Mutating a minibinder against an ASCH domain-containing protein

The target is an ASCH domain-containing protein: MKALSIRQPWVHLIVAGYKDIENRTWRTSYRGPLLIHASKSMTRAEYENAMRFAIVAGVSYEELKRFDESERGGIIGVVDVHDCVPPSRRTSPWHMEGCYGIAVRNARALTFIPCTGRLGIFDVSPDVVAVLHETHDRLTFA

The starting minibinder is: MTKEEKKEKELFELKQKLEKKQEAAKEYFKKFKNGEVEFSDEIVKEAFDSMMPLVKAMEKVLKQ

Folding the sequences together gives this model.
Amino acid sequence: MKALSIRQPWVHLIVAGYKDIENRTWRTSYRGPLLIHASKSMTRAEYENAMRFAIVAGVSYEELKRFDESERGGIIGVVDVHDCVPPSRRTSPWHMEGCYGIAVRNARALTFIPCTGRLGIFDVSPDVVAVLHETHDRLTFA
Amino acid sequence: MTKEEKKEKELFELKQKLEKKQEAAKEYFKKFKNGEVEFSDEIVKEAFDSMMPLVKAMEKVLKQ
Repeated sequence: MKALSIRQPWVHLIVAGYKDIENRTWRTSYRGPLLIHASKSMTRAEYENAMRFAIVAGVSYEELKRFDESERGGIIGVVDVHDCVPPSRRTSPWHMEGCYGIAVRNARALTFIPCTGRLGIFDVSPDVVAVLHETHDRLTFA
Repeated sequence: MTKEEKKEKELFELKQKLEKKQEAAKEYFKKFKNGEVEFSDEIVKEAFDSMMPLVKAMEKVLKQ
């Protein structure tokens, strides 16, 4: 099962359904379900930049308060990857200039599963798959 | 009014002001998505600069 590691608080914005684009310098042909891994690191500058975009994009005050409660170092949700948008076709406020945008939808939160993230789109360990099956029987694993 | 009621009223008013500004920004992003306007970092910055004082004011009220 495929996952992608993303820094807080951006990863919270994706799992909560506000952020519909994940920015990368690389493109992907992957489509389908993607586990969302919250990386352990977050800088104060990165946090403040994300708050700026979240506020302007219409994130409610209540959800902004939840950013400090967001868990790190594991799987926190799942999305569906439906496109990889080139830099020339930006239509989302979340899509950074000069990046490929991995377009996501149907975000849902999962019970937190601690695990190590990896670069790029990666396969989660059999242990993570087992926990997913115990807690989320209806998830489709490709 | 009790202290708690005054606090709740102040938070509600600040929230309403923030939501009104956010609604205006949503219209800009809708036009950008429809191809009616170009993306502008300056417009985003101006929107943020107008909203952030409200967020900070709400945080201050909650700390009391």

Both the structures and the verdicts on binding below come from computation, and none is measured.

Candidate 1. Q22H: a worse binder, by prediction. The mutation replaces a flexible amide in the binder's first helix with a more rigid imidazole ring. Neither this variant nor the starting design is placed reliably on the target, so there are no contacts to explain the drop. The starting design serves as the reference.

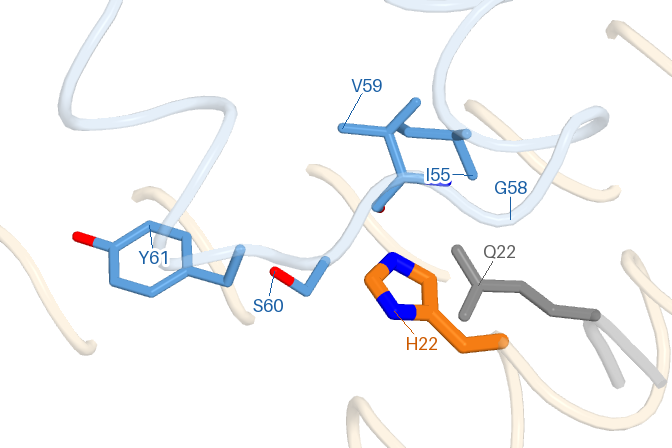
Q22H near target I55, G58 and V59, with the old side chain in gray, the new one in orange and target residues in blue. Each close-up shows one of several predicted models, with close polar atoms joined by dashes; only those that persist from model to model count as bonds in the text.

Candidate 2. With M58H, the binder's modelled hold on the target loosens. Position 58 is in the binder's second helix, where a pliable, greasy side chain gives way to a polar ring. The loss of hydrophobic character may be the cost, but the docking is uncertain before and after, so that is only a guess from chemistry.

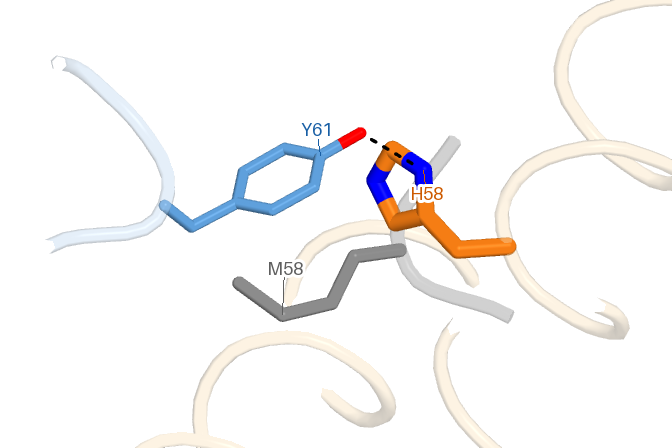
Binder mutation M58H beside target Y61.

Candidate 3. Effect on affinity of A25M/F39Q: none expected. Unlike the reference, this variant does settle into a readable pose. M25, in the first helix, rests against target V56, and Q39, in the loop between the helices, hydrogen bonds to target R90. These plausible contacts bring no net advantage, and neither mutation is carried forward.

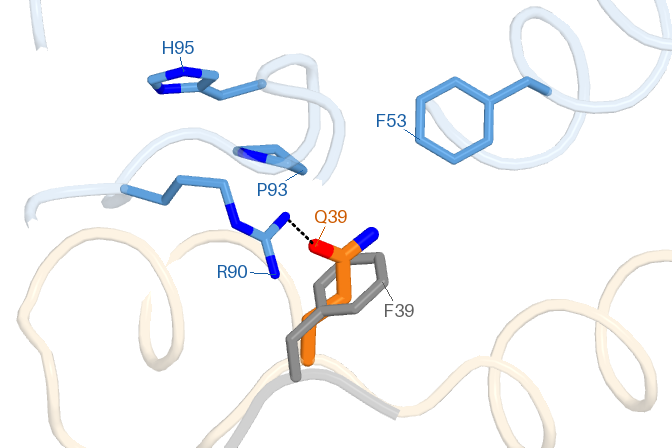
F39Q with target F53, R90, P93 and H95.

Candidate 4. The K33N/L62Y variant probably binds the target worse, going by the prediction. It removes a positive charge late in the first helix and puts a large aromatic ring near the end of the second. With no trustworthy pose and two simultaneous changes, the blame cannot be assigned to either. Both are dropped.

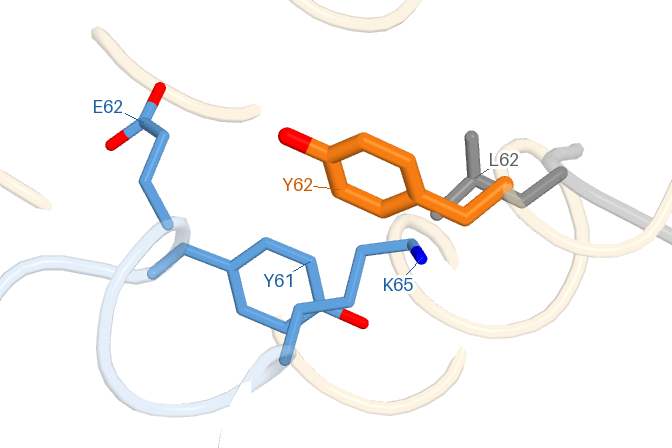
L62Y near target Y61, E62 and K65, with the old binder superimposed on the new pose.

Candidate 5. For E59I, the computed consequence is that binding worsens. A helix-friendly acid in the second helix becomes a hydrophobic residue that branches close to the backbone. Both charge and shape change, and the binding geometry is too uncertain to say which matters. The binder keeps E59.

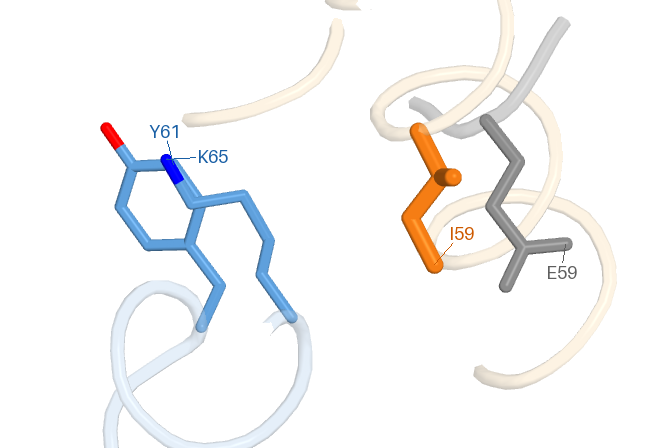
E59I alongside target Y61 and K65.

Candidate 6. Q22S: a weaker binder in the model. Serine keeps this first-helix position polar but has much less reach than glutamine. Again no dependable contacts are available. Taken with the histidine result, it suggests that being polar is not enough here.

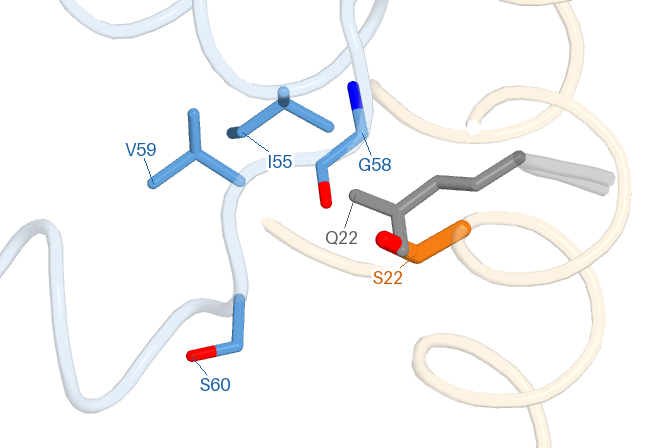
Q22S with target I55, G58, V59 and S60.

Candidate 7. With M58L, the predicted hold on the target is essentially unchanged. The variant has a defined pose, in which binder L58 lies against target Y61. Since leucine is tolerated where histidine is not, this position seems to prefer a nonpolar side chain, which would suit the neighboring aromatic ring. Leucine offers no gain, so M58 stays.

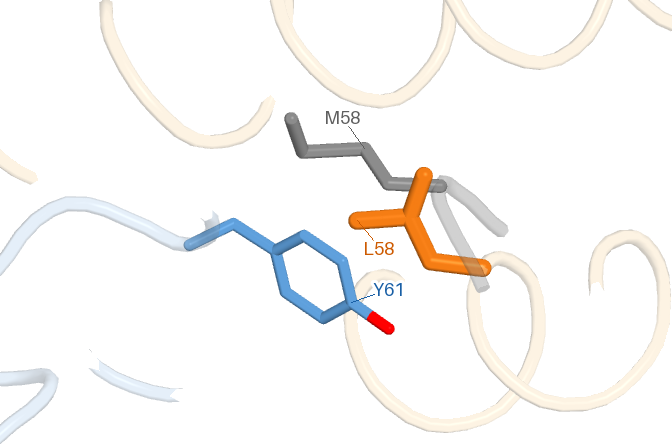
M58L next to target Y61.

Candidate 8. Expected effect on affinity of A25Y: detrimental. A methyl group on the first helix becomes a bulky phenol, and the model gives no clear placement on the target. Flexible methionine is tolerated here in the company of F39Q, so the rigid ring may be harder to accommodate, although no contact confirms that. The reference keeps its alanine.

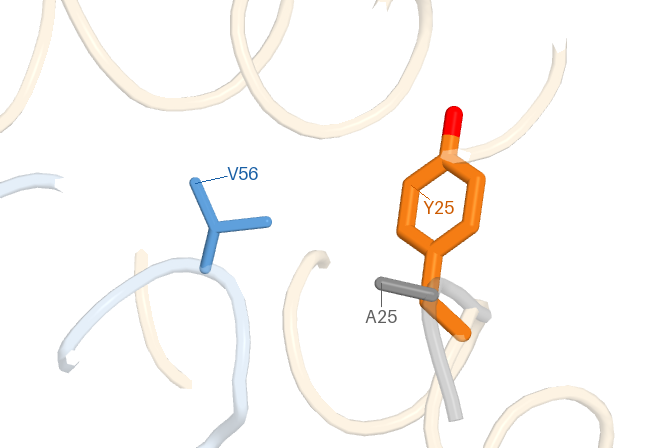
A25Y beside target V56.

Candidate 9. The Q22W variant is predicted to bind the target less well. Tryptophan offers far more surface than glutamine, yet the docking remains unresolved and supplies no explanation. A small hydroxyl, a medium ring and a large ring have now all fallen short at binder position 22, which hints at something specific to glutamine.

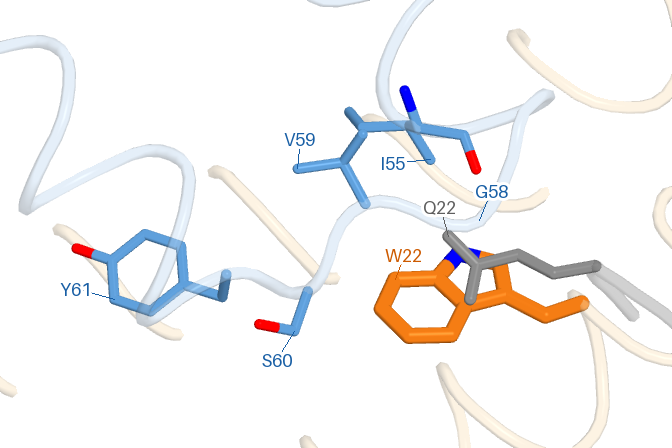
Q22W with target I55 and the stretch from G58 to Y61.

Candidate 10. For F29T/F48D, the calculation says that binding worsens. Each helix loses a phenylalanine, the first to a small branched alcohol and the second to a short acid. Neither replacement is a good helix former, which could contribute. There is no reliable pose, and the pair cannot tell us how either position behaves alone, so it is set aside.

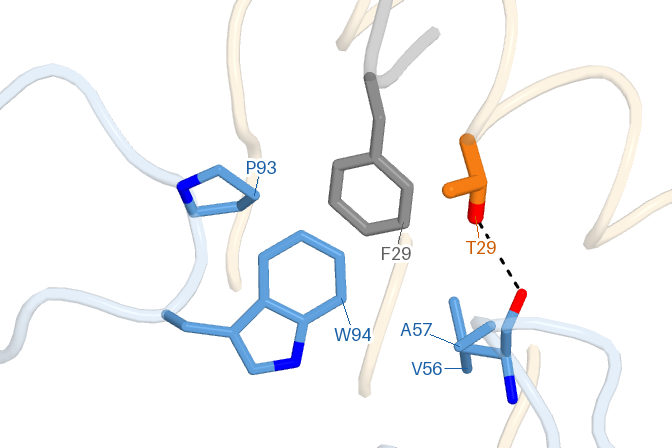
F29T among target V56, A57, P93 and W94.

Candidate 11. F29A/E59D: a poorer binder, as computed. The ring at binder position 29 is cut back to a methyl group, and the acid at 59 is shortened by one carbon. The placement is too doubtful for contacts to help. Both pairs that remove F29 fare badly, which is consistent with a useful role for that ring without isolating it. The starting design is still the reference.

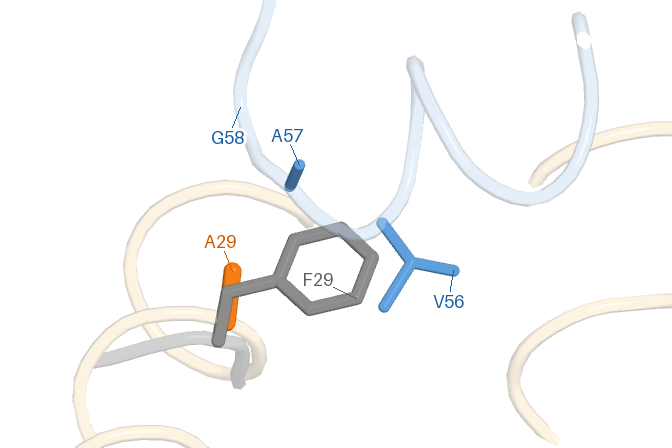
F29A near target V56, A57 and G58, with the old binder overlaid on the new pose.

Candidate 12. With F48Q, the binder's predicted hold on the target tightens greatly. Where the reference has no dependable pose, this variant docks clearly, with Q48 on the second helix lying against target R52 and V56. Those residues are about a turn apart on a target helix and put a charged group beside a small hydrophobic one.

Glutamine plausibly suits that mixed surface, since its methylene groups can pack while its amide is comfortable near arginine. Phenylalanine may simply be too bulky for the space. Aspartate at this position belongs to a losing pair, perhaps because it is too short or perhaps because of the accompanying F29T. The F48Q variant becomes the reference.

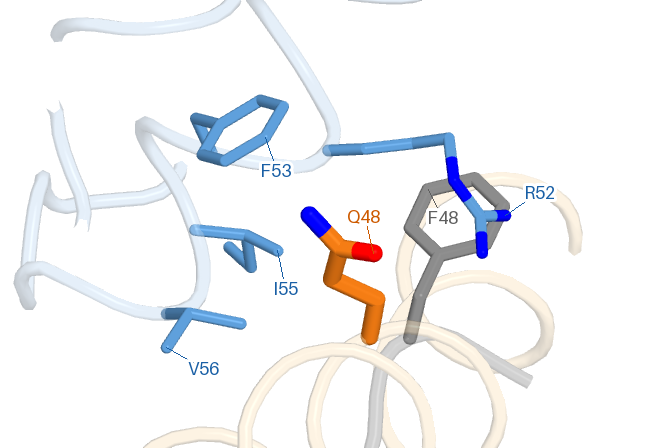
F48Q with target R52, F53, I55 and V56.

Candidate 13. Predicted effect on affinity of L62E: beneficial. In the reference, binder L62 leans on target Y61 and K65. Glutamate keeps that packing and adds a hydrogen bond to Y61 and a salt bridge with K65. Elsewhere, binder K15 comes into contact with the target's own E62, while binder F29 loses touch with target P93.

The likely lesson is that tyrosine and lysine both have nonpolar bodies and polar tips. Leucine can use only the nonpolar parts, whereas glutamate can also answer their polar groups. L62E is carried forward, making F48Q/L62E the reference.

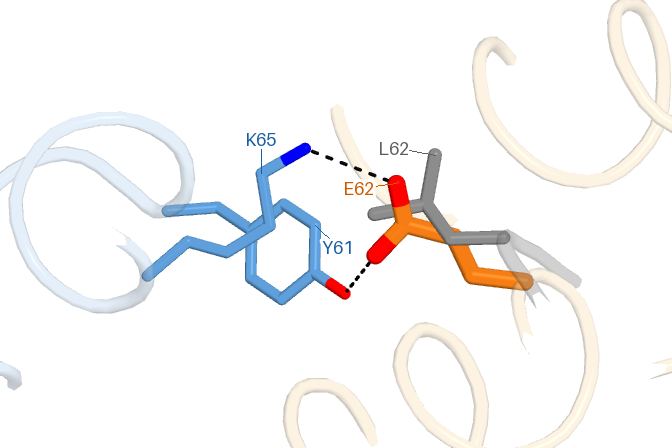
L62E alongside target Y61 and K65.

Candidate 14. The E59M variant probably binds about equally well, according to the model. Binder E59 touches target Y61 and makes a hydrogen bond to it that involves backbone. Methionine preserves both interactions and also reaches target M51. Binder F29 regains target P93, but binder K15 leaves target E62, and the salt bridge from binder K56 to target E48 disappears. The gains and losses seem to cancel, and the reference is unchanged.

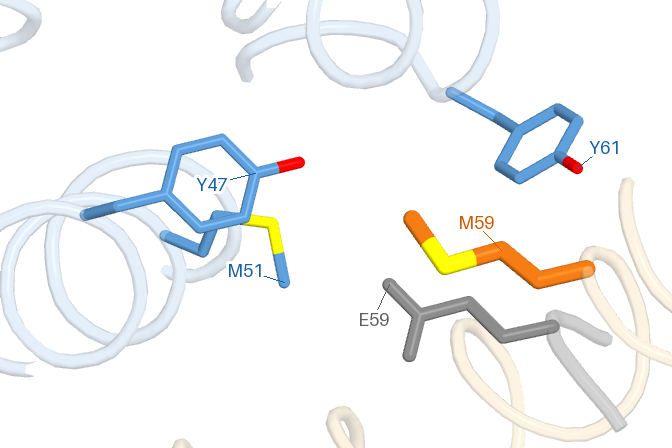
E59M with target Y47, M51 and Y61.

Candidate 15. For Q22L, the predicted consequence is that binding worsens sharply. In the reference, binder Q22 hydrogen bonds to the backbone of target I55 and V59 and sits against G58, where the target helix runs out into a loop. Leucine still touches G58 but cannot make those bonds. The contacts of binder K15 with target E62 and binder A47 with target V56 go as well.

Leucine is roughly the size of glutamine, so the missing amide is the most likely cause. Backbone groups at the end of a helix often need partners, and covering them with hydrocarbon is costly. This would also fit histidine, serine and tryptophan, which can all hydrogen bond but lack glutamine's particular reach and geometry. Q22 stays.

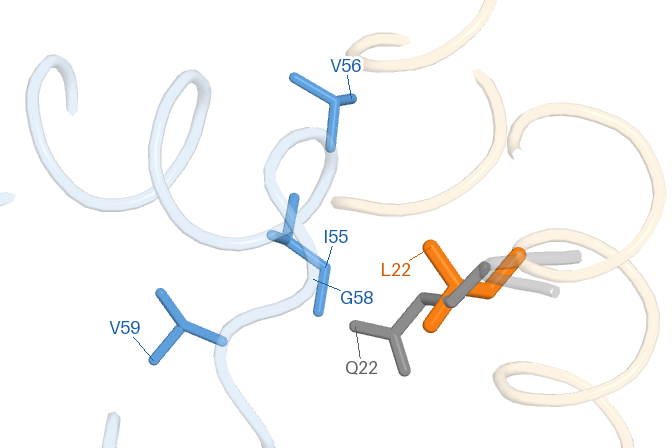
Q22L with target I55, V56, G58 and V59.

Candidate 16. E59L: no real change in predicted binding. Leucine still packs against target Y61, though the backbone hydrogen bond is gone. As with methionine, binder F29 recovers target P93, while binder K15 and K56 lose target E62 and E48 respectively. Binder V55 also slips off Y61.

The contacts alone do not explain why these losses cost so little. Position 59 evidently can do without a charge. The earlier setback with isoleucine might reflect its branching next to the backbone, or the different design it is made in. The reference retains E59.

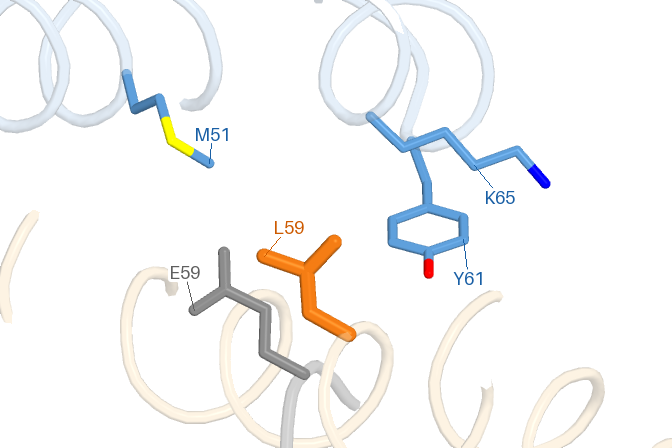
E59L near target M51, Y61 and K65.

Candidate 17. With F32V/F39R, the computed hold on the target tightens. Binder F32, late in the first helix, has no consistent partner on the target, whereas V32 meets target T91. In the binder's loop, F39 lies across target T91, S92 and P93. R39 instead hydrogen bonds to the backbone of target S92 and H95 and packs along target R90, despite their like charges. Binder F29 also picks up target S92 and P93, and binder D41 reaches target E97.

A reasonable reading is that arginine's long side chain delivers hydrogen bond donors to exposed loop backbone, while the smaller valine lets this end of the binder settle closer. No variant separates the two mutations, so the credit belongs to the pair, and both are kept.

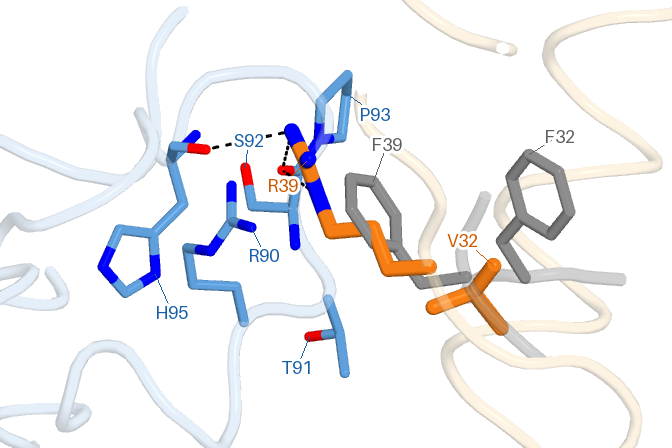
F39R and F32V with target R90, T91, S92, P93 and H95.

The best design of the series is F32V/F39R/F48Q/L62E, which has a confidently modelled interface and is predicted to bind far better than the starting design.

Its sequence is: MTKEEKKEKELFELKQKLEKKQEAAKEYFKKVKNGEVERSDEIVKEAQDSMMPLVKAMEKVEKQ

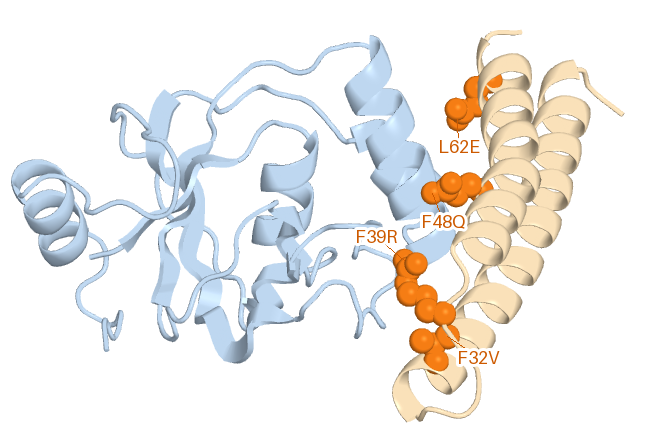
The whole final complex, with the target in pale blue, the binder in pale orange and the side chains that differ from the start as orange spheres.

What the predictions favor against this target is a hydrophobic center bordered by long polar side chains. In the center, binder A47, M51, M52 and V55 cover the patch formed by target M51, I55 and V56. Binder V55 and M58 meet target Y61, and position 58 accepts methionine or leucine better than histidine. Binder F29 spans target V56 and the loop at S92 and P93, and looks worth keeping, although it is only ever replaced alongside another mutation.

The clearest preferences are for glutamine at binder positions 22 and 48. Q22 engages the backbone of target I55 and V59. Q48 packs against target R52 and V56, and in the final model also hydrogen bonds to R52. Further out, the predictions favor glutamate at binder position 62, facing target Y61 and K65, and V32 together with R39 against the target loop from R90 to H95. Binder D41, D49 and K56 form salt bridges with target R90, R52 and E48 respectively, though none of these binder residues is tested by mutation.

The models argue against replacing the amide at binder position 22, against large aromatic rings at 25 or 48, and against isoleucine at 59, where glutamate, methionine and leucine do about equally well. Added hydrophobic bulk brings no predicted gain in this series. Where the target presents exposed backbone or a charged tip, the favored side chain is generally one long enough to pack and still offer a matching polar group.